This site asked a binder to do two jobs at once. The target was a NUDIX domain-containing protein from Chloroflexota, and the surface in question mixed greasy and charged chemistry. Ile29, Pro30, Pro75, Tyr76, Pro77 and Phe120 offered nonpolar or aromatic area that is best covered by side chains of similar character. Among them sat Lys2, Asp28 and Glu43, whose charges call for opposite partners, and Gln78, which can hydrogen-bond. Strand and loop backbone was also exposed for polar contacts.

The binder was an antibody Fv. Residues are prefixed H: for the heavy chain and L: for the light chain, and are numbered sequentially along each chain. The structures and the binding outcomes alike came from a prediction model, not from experiments, so whether any design really binds is unknown.

Target: MKRLPCASIVIENSKKELLLLLRDDKPDIPCPNHWSLVGGAVEEGETPEEAAHRELFEEIGLKMALAFWKKYDRPYPQAIVEQYIYIGKVNVEKPNILLGEGQDFRFFRAEEIKSLKIGFGFDDLLSEYLYS

Starting design: VH: EVQLVESGGGLVQPGKSLKLSCEASGFTSRLDVLHWVRQAPGRGLESVAYIINYSGTTKYADAVKGRFTVSRDNAKNLLFLQMNILKSEDTAMYYCARTYEPNEYWGQGTMVTVSS VL: DIQMTQSPSSLPASLGDRVTINCQASQDIGKELNWYQQKPGKAPKLLIYYADKLYDGVPSRFSGSGSGRDSSFTISSLESEDIGSYYCQQTYGDIDTFGPGTKLEIK

Modelled complex:
Amino acid sequence: MKRLPCASIVIENSKKELLLLLRDDKPDIPCPNHWSLVGGAVEEGETPEEAAHRELFEEIGLKMALAFWKKYDRPYPQAIVEQYIYIGKVNVEKPNILLGEGQDFRFFRAEEIKSLKIGFGFDDLLSEYLYS
Amino acid sequence: EVQLVESGGGLVQPGKSLKLSCEASGFTSRLDVLHWVRQAPGRGLESVAYIINYSGTTKYADAVKGRFTVSRDNAKNLLFLQMNILKSEDTAMYYCARTYEPNEYWGQGTMVTVSS
Amino acid sequence: DIQMTQSPSSLPASLGDRVTINCQASQDIGKELNWYQQKPGKAPKLLIYYADKLYDGVPSRFSGSGSGRDSSFTISSLESEDIGSYYCQQTYGDIDTFGPGTKLEIK
């Protein structure tokens, strides 16, 4: 089976809110106009942790310490996506973040996340993080 | 909307070479898997080759190993199939397919006929 | 390469029928199996992936099941637009391989 490594970051602020990105509303991308985590594919020659730091800086212009949380596999039509999930903690509010891609980003309270359209099955991941 | 368009098919003599192209419109991802699938007239589907965009890893069906080479040009959103030492059994409609997980997209196909 | 078989090769059926197509692999492939529909002159369309997962936008009358070497595909109530050829595809091996196909026709 084809295995595709991906790194994603759950970013939590001092108020226990989680940072999500609103994906572009384009018909040619998956999960358009859905909320998602900061993250992306692991590049050749990169570790998943290196990819997490790279994606963090590219997408929201931040650098921070990251802690590995878990890996899980997600079956898709032609491949298994290997999700490496990292946790980052910040004291930064929205005005200090530069949006590198997507429509918007916001910090959400745990109860607010339940009502969002979350892409890539991250809604189950976030429930596990918040309530387990 | 993502569209895939194959080109480069045609009539070719046995032993000769042909290069197919597939152009994608729209966004691409390093998570893409890029496939060539063929179908001989009146026959079933047959996988030919794929390339994993992120790593450049390629795999080939036994029937084409050593004769066909798959490659891509990410800057131009192109997928290629170099077909060498063509045989009559290579006659088929050649489709490109691309996954941007979880989505899958197919082109309309390009016809390759290998005949004397 | 992993060998795939399908049965039946041709399947005449009436509207409203429950239709089942079987697929067998030459080795254990777990659940790494897809089902495709193809209309004449058209590219294949993915219906089911990972043995039993419905691809987005596919009607719920389509379903899949199975694991290991044996898998099946079911249409719960046949509609006229379901006419076409159906292929299983294993994605476990180094290269994917398709079954030989099942032609579904209205009686």

The starting design was the first baseline. Its H:Arg30 paired with the target's Glu43 and its L:Asp96 with Lys2, while H:Tyr100 covered Ile29 and Pro30.

## Mutant 1: L:Tyr55 and L:Gly93

The mutations were L:tyrosine 55 to arginine, in CDR-L2, and L:glycine 93 to tyrosine, in CDR-L3. The pair was disfavored by the calculation, and the baseline stayed as it was. L:Tyr55 had packed against the target's Pro77; L:Arg55 held no lasting contact. L:Gly93 had only grazed Met1, and L:Tyr93 did no better. A new hydrogen bond from L:Asp94 to the Met1 backbone did not make up the difference. Charged arginine probably suited nonpolar Pro77 less well than an aromatic ring did, but the two mutations were not separated.

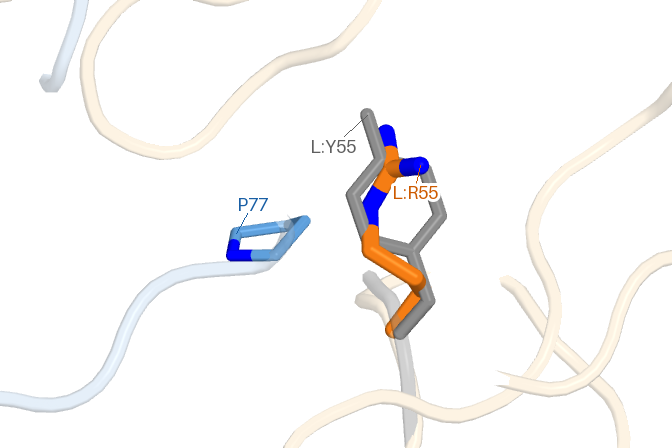
Close-up of L:tyrosine 55 to arginine with the target's Pro77; the old side chain is gray, the new one orange and the target blue. Each close-up shows one of several predicted models, with close polar atoms joined by dashes; the discussion ignores those that don't recur across predictions.

## Mutant 2: H:Glu101 and H:Pro102

Two neighbors in CDR-H3 changed together: H:glutamate 101 to leucine and H:proline 102 to glutamate. This mutant was expected to be a stronger binder and became the new baseline, carrying both mutations. H:Glu101 had touched only the target's Tyr76, whereas H:Leu101 reached Pro30, Tyr76 and Phe120. H:Glu102 kept the Tyr76 contact of the old proline and added Pro30. The hydrogen bond from H:Glu104 to Gln78 was lost. The gain may reflect a nonpolar side chain meeting a largely nonpolar patch, though the pair shared the result.

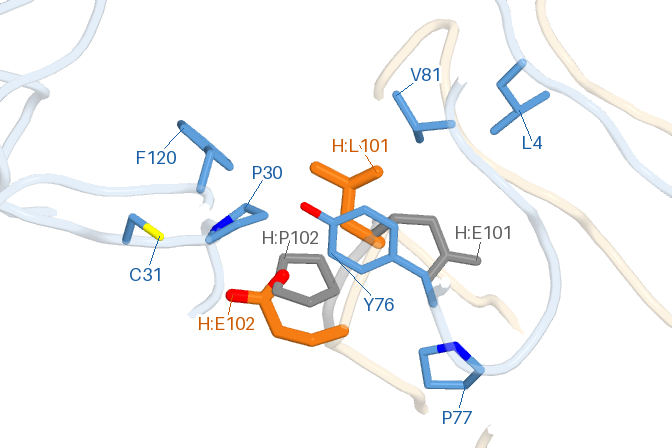
Close-up of H:glutamate 101 to leucine and H:proline 102 to glutamate, with target residues including Pro30, Tyr76 and Phe120.

## Mutant 3: H:Tyr50

The mutation was H:tyrosine 50 to glutamate, in CDR-H2. The calculation put it level with the baseline, which was kept. H:Tyr50 had lain against the target's Lys2; H:Glu50 stayed there and added a salt bridge, as opposite charges allow. Elsewhere, L:Tyr36 lost its hydrogen bond to Gln78, which may have cancelled the benefit.

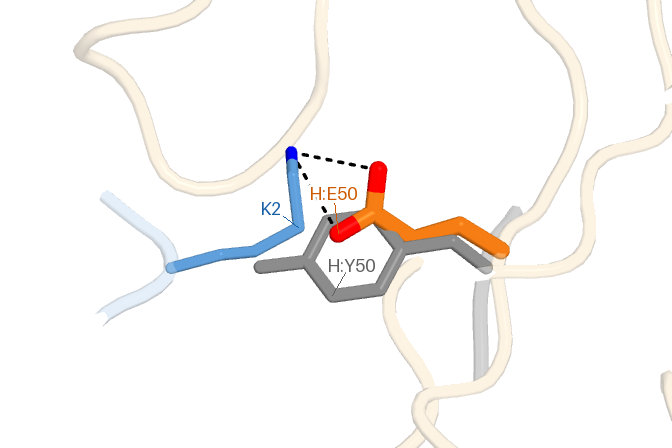
Close-up of H:tyrosine 50 to glutamate with the target's Lys2.

## Mutant 4: H:Leu31

In CDR-H1, H:leucine 31 was changed to valine. No clear change in predicted stability followed, and the baseline stood. H:Leu31 had packed against the target's Leu4, Cys6 and Ala41, contacts that the shorter valine did not hold. H:Asn103 meanwhile gained a hydrogen bond to the backbone of Ile29, which perhaps offset the loss.

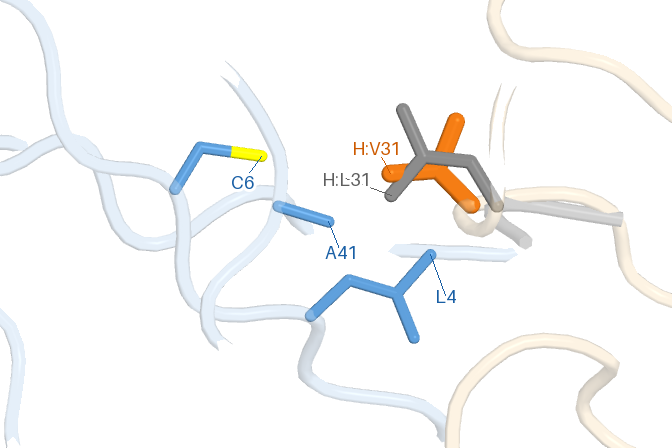
Close-up of H:leucine 31 to valine with the target's Leu4, Cys6 and Ala41.

## Mutant 5: H:Phe27

The mutation was H:phenylalanine 27 to tyrosine, also in CDR-H1. It was neither favored nor disfavored by the calculation, so the baseline was unchanged. H:Phe27 had made only slight contact with the target's Lys26. H:Tyr27 lay against Asp28 and Ile29, and its backbone hydrogen-bonded to Asp28. The contacts do not explain why these additions brought no predicted gain.

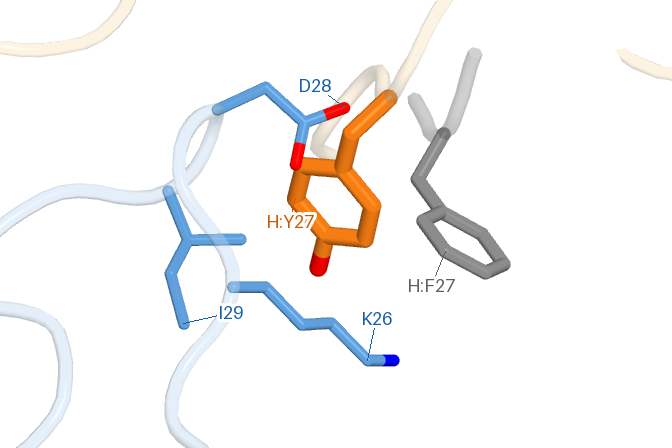
Close-up of H:phenylalanine 27 to tyrosine with the target's Lys26, Asp28 and Ile29.

## Mutant 6: L:Tyr49

In the light-chain framework, L:tyrosine 49 was changed to asparagine. The mutant was expected to be a weaker binder, and the baseline was retained. L:Tyr49 had covered the target's Tyr76 and Pro77; L:Asn49 kept only Pro77. Contacts from L:Glu32 to Ile80 and from L:Tyr92 to Met1 also disappeared. A small polar side chain was probably a poor substitute for an aromatic one beside Tyr76.

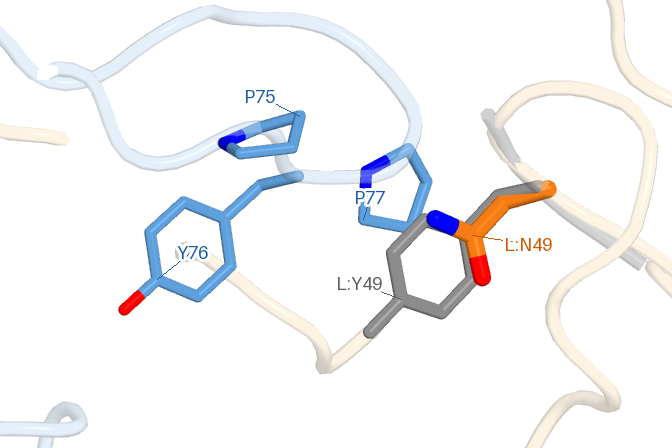
Close-up of L:tyrosine 49 to asparagine with the target's Pro75, Tyr76 and Pro77.

## Mutant 7: H:Leu101 and L:Tyr49

This mutant combined H:leucine 101 to serine, in CDR-H3, with L:tyrosine 49 to phenylalanine. Together they were predicted to destabilize the complex, and the baseline did not move. H:Ser101 only skimmed the target's Pro30, Tyr76 and Phe120, where leucine had packed firmly. L:Phe49 kept both of tyrosine's contacts, Tyr76 and Pro77. H:Glu104 regained its bond to Gln78, but H:Val2 lost contact with Asp28 and L:Glu32 with Ile80. Serine's small, polar side chain is a likely cause, though the pairing leaves that unproven.

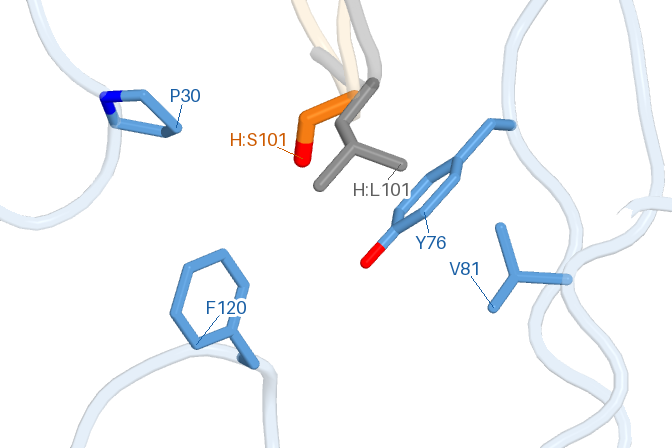
Close-up of H:leucine 101 to serine with the target's Pro30, Tyr76, Val81 and Phe120.

## Mutant 8: H:Leu101 and L:Thr91

The mutations were H:leucine 101 to glutamate and L:threonine 91 to isoleucine, the latter in CDR-L3. The combination was disfavored by the calculation, leaving the baseline in place. H:Glu101 still touched the target's Tyr76 and Phe120 but gave up Pro30. L:Ile91 packed against Gln78, where threonine had made only faint contacts. H:Glu104 again bonded to Gln78, yet the salt bridge from L:Asp96 to Lys2 was gone, as was the L:Glu32 contact with Ile80. Losing that charge pairing may have weighed most; the two mutations cannot be told apart here.

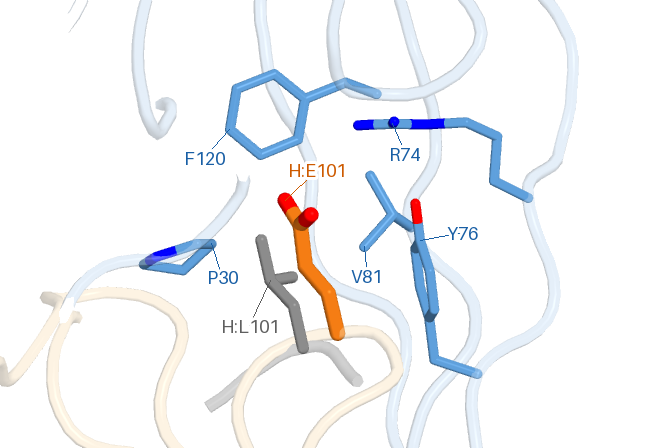
Close-up of H:leucine 101 to glutamate with the target's Pro30, Arg74, Tyr76, Val81 and Phe120.

## Mutant 9: H:Val33 and H:Asn103

H:valine 33 to isoleucine, in CDR-H1, was joined by H:asparagine 103 to leucine, in CDR-H3. The mutant was predicted to stabilize the complex, and both mutations passed into the new baseline. H:Ile33 held the same target residue as valine, Lys2. H:Asn103 had made marginal contact with Asp28, Ile29 and Pro30, whereas H:Leu103 packed against all three. Leucine's nonpolar bulk beside Ile29 and Pro30 plausibly helped, but neither mutation was tested alone.

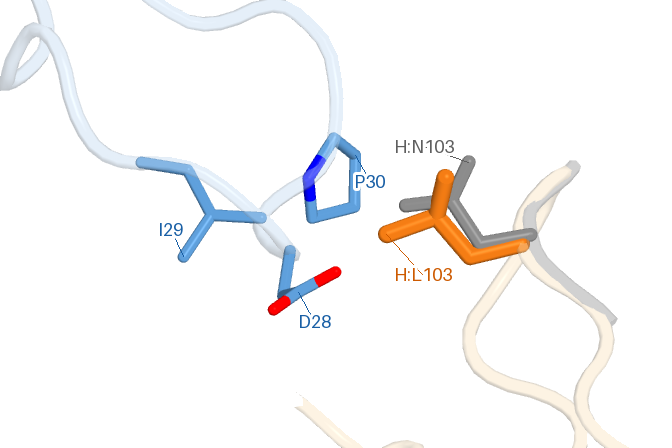
Close-up of H:asparagine 103 to leucine with the target's Asp28, Ile29 and Pro30.

## Mutant 10: H:Tyr54 and L:Tyr50

Two tyrosines changed: H:tyrosine 54 to phenylalanine, in CDR-H2, and L:tyrosine 50 to asparagine, in CDR-L2. The calculation saw no meaningful difference, and the baseline remained. H:Tyr54 had lain against the target's Leu4 and Glu43; H:Phe54 kept Leu4 and exchanged Glu43 for Pro5. L:Asn50 stayed on Pro75, as tyrosine had. The similar extent of contact fits the flat result.

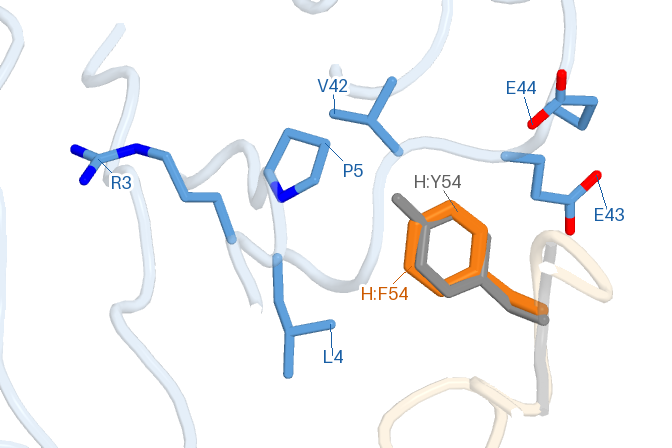
Close-up of H:tyrosine 54 to phenylalanine with target residues including Leu4, Pro5 and Glu43.

## Mutant 11: H:Tyr54

Here H:tyrosine 54 was changed to asparagine, on its own. The mutation was favored by the calculation and joined the baseline. Tyrosine's contacts with the target's Leu4 and Glu43 gave way to a hydrogen bond from the H:Asn54 side chain to the backbone of Val42. That polar bond was apparently worth more than the packing it replaced.

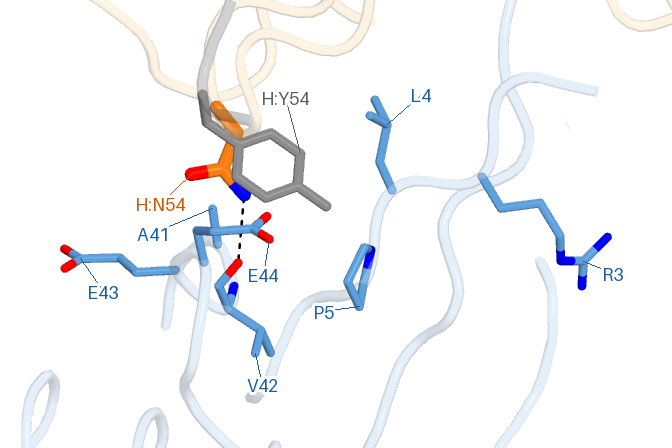
Close-up of H:tyrosine 54 to asparagine with target residues including Leu4, Val42 and Glu43.

## Mutant 12: H:Tyr50 and H:Thr99

The mutations were H:tyrosine 50 to tryptophan, in CDR-H2, and H:threonine 99 to valine, in CDR-H3. The mutant was expected to be a weaker binder, so the baseline held. Both new side chains kept their predecessors' partners, the target's Lys2 and Gln78, and H:Ile33 gained contact with Gln78. The losses lay elsewhere: H:Arg30 no longer packed against Glu43, and H:Tyr105 lost its hydrogen bond to Asp28. Tryptophan's extra size may have disturbed its surroundings, but the pair was not separated.

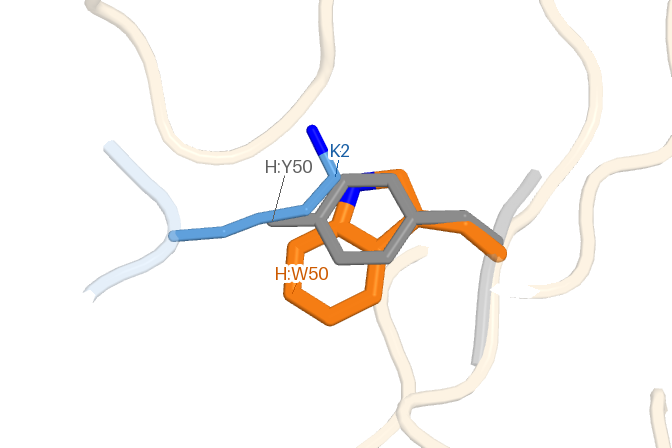
Close-up of H:tyrosine 50 to tryptophan with the target's Lys2.

## Mutant 13: H:Leu101

H:leucine 101 to glutamate was made alone. It was predicted to destabilize the complex, and the baseline stayed put. H:Glu101 kept the target's Pro30 and Tyr76 but lost Phe120. The H:Tyr105 bond to Asp28 and the backbone bond between L:Gly93 and Met1 went too. With no second mutation to share the result, leucine was clearly preferred over glutamate here, probably because a charged group gains little beside Phe120.

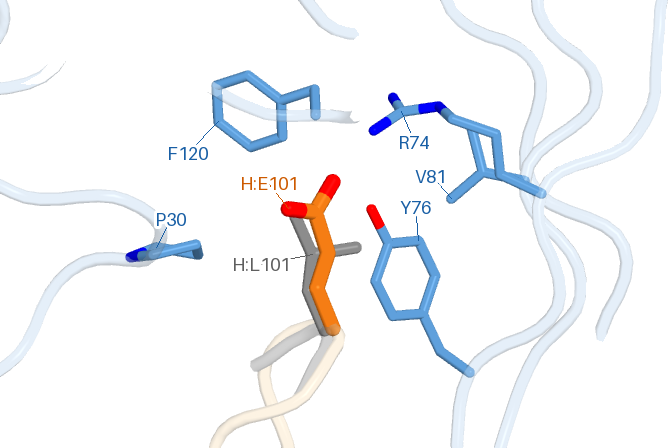
Close-up of H:leucine 101 to glutamate with the target's Pro30, Arg74, Tyr76, Val81 and Phe120.

## Mutant 14: H:Leu103 and L:Thr91

Two larger aromatic residues went in: H:leucine 103 to tryptophan and L:threonine 91 to tyrosine. The mutant was strongly disfavored by the calculation, and the baseline was kept. H:Trp103 held only the target's Pro30, losing Asp28 and Ile29, and H:Tyr105 lost its bond to Asp28. L:Tyr91 did gain contacts, with Pro77, Gln78 and Ala79 and a hydrogen bond to the backbone of Tyr76. Tryptophan may simply have been too large for leucine's place, but the size of the drop cannot be assigned to either mutation.

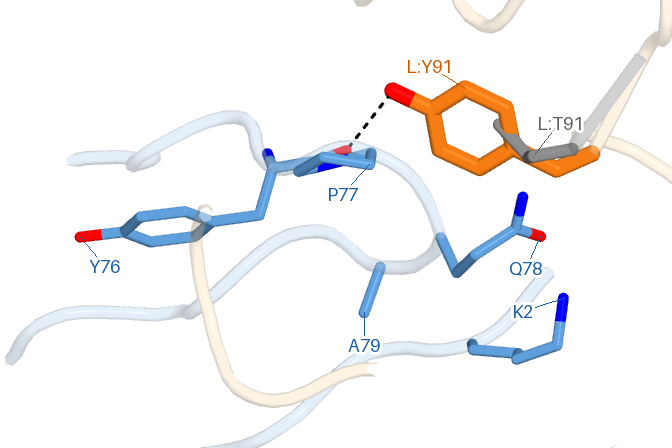
Close-up of L:threonine 91 to tyrosine with the target's Lys2, Tyr76, Pro77, Gln78 and Ala79.

## Mutant 15: H:Ile33 and H:Leu101

The last pair was H:isoleucine 33 to glutamate and H:leucine 101 to valine. It was expected to be a much weaker binder, and the baseline was again unchanged. H:Glu33 replaced packing against the target's Lys2 with a salt bridge. H:Val101 kept Pro30 and Tyr76 but not Phe120. H:Thr28 gained contacts with Asp28, while H:Val2 lost its backbone bond there and H:Arg30 lost its salt bridge with Glu43. One charge pairing seems to have been gained at the expense of another, and the separate effects remain unknown.

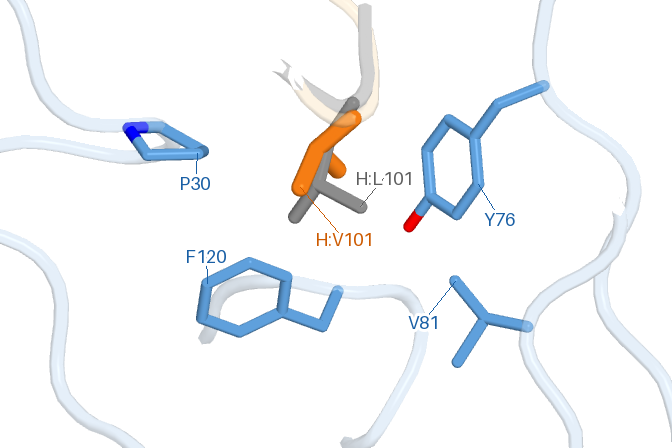
Close-up of H:leucine 101 to valine with the target's Pro30, Tyr76, Val81 and Phe120.

## The final design

The overall best was the baseline set by mutant 11. It carried H:valine 33 to isoleucine, H:tyrosine 54 to asparagine, H:glutamate 101 to leucine, H:proline 102 to glutamate and H:asparagine 103 to leucine. It was strongly favored by the calculation over the starting design.

Final design: VH: EVQLVESGGGLVQPGKSLKLSCEASGFTSRLDILHWVRQAPGRGLESVAYIINNSGTTKYADAVKGRFTVSRDNAKNLLFLQMNILKSEDTAMYYCARTYLELEYWGQGTMVTVSS VL: DIQMTQSPSSLPASLGDRVTINCQASQDIGKELNWYQQKPGKAPKLLIYYADKLYDGVPSRFSGSGSGRDSSFTISSLESEDIGSYYCQQTYGDIDTFGPGTKLEIK

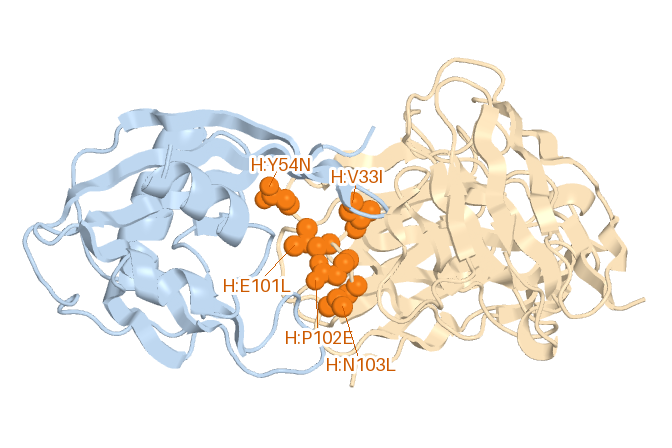
The whole final complex, with the target pale blue, the binder pale orange and the side chains that differ from the start shown as orange spheres.

## What this target wants from a binder

The predictions favored a nonpolar CDR-H3 tip against Pro30, Tyr76 and Phe120. Leucine at H:101 was the best residue tried: glutamate was worse even alone, and serine and valine appeared only in weaker pairs. Leucine at H:103 also looked suitable beside Ile29 and Pro30, though it arrived with H:Ile33, and tryptophan's poor result there was shared with another mutation. H:Glu102 was never tested apart from H:Leu101.

At H:54, a small polar side chain able to bond with the Val42 backbone was preferred over tyrosine. On the light chain, L:49 called for an aromatic residue over Tyr76 and Pro77; asparagine was worse, and phenylalanine kept the contacts but was never judged alone. Tyrosine at L:55 was the safer choice over Pro77.

The charged partners H:Arg30 for Glu43 and L:Asp96 for Lys2 merit keeping, since each was lost in a weaker mutant. Adding acid near Lys2 was no sure gain: it was neutral at H:50 and part of a much weaker pair at H:33. H:27 and H:31 tolerated the conservative changes tried. What the predictions advise against is polar or charged replacement of H:Leu101, and judging a mutation by its new contacts alone, because several mutants gained bonds and still fared worse.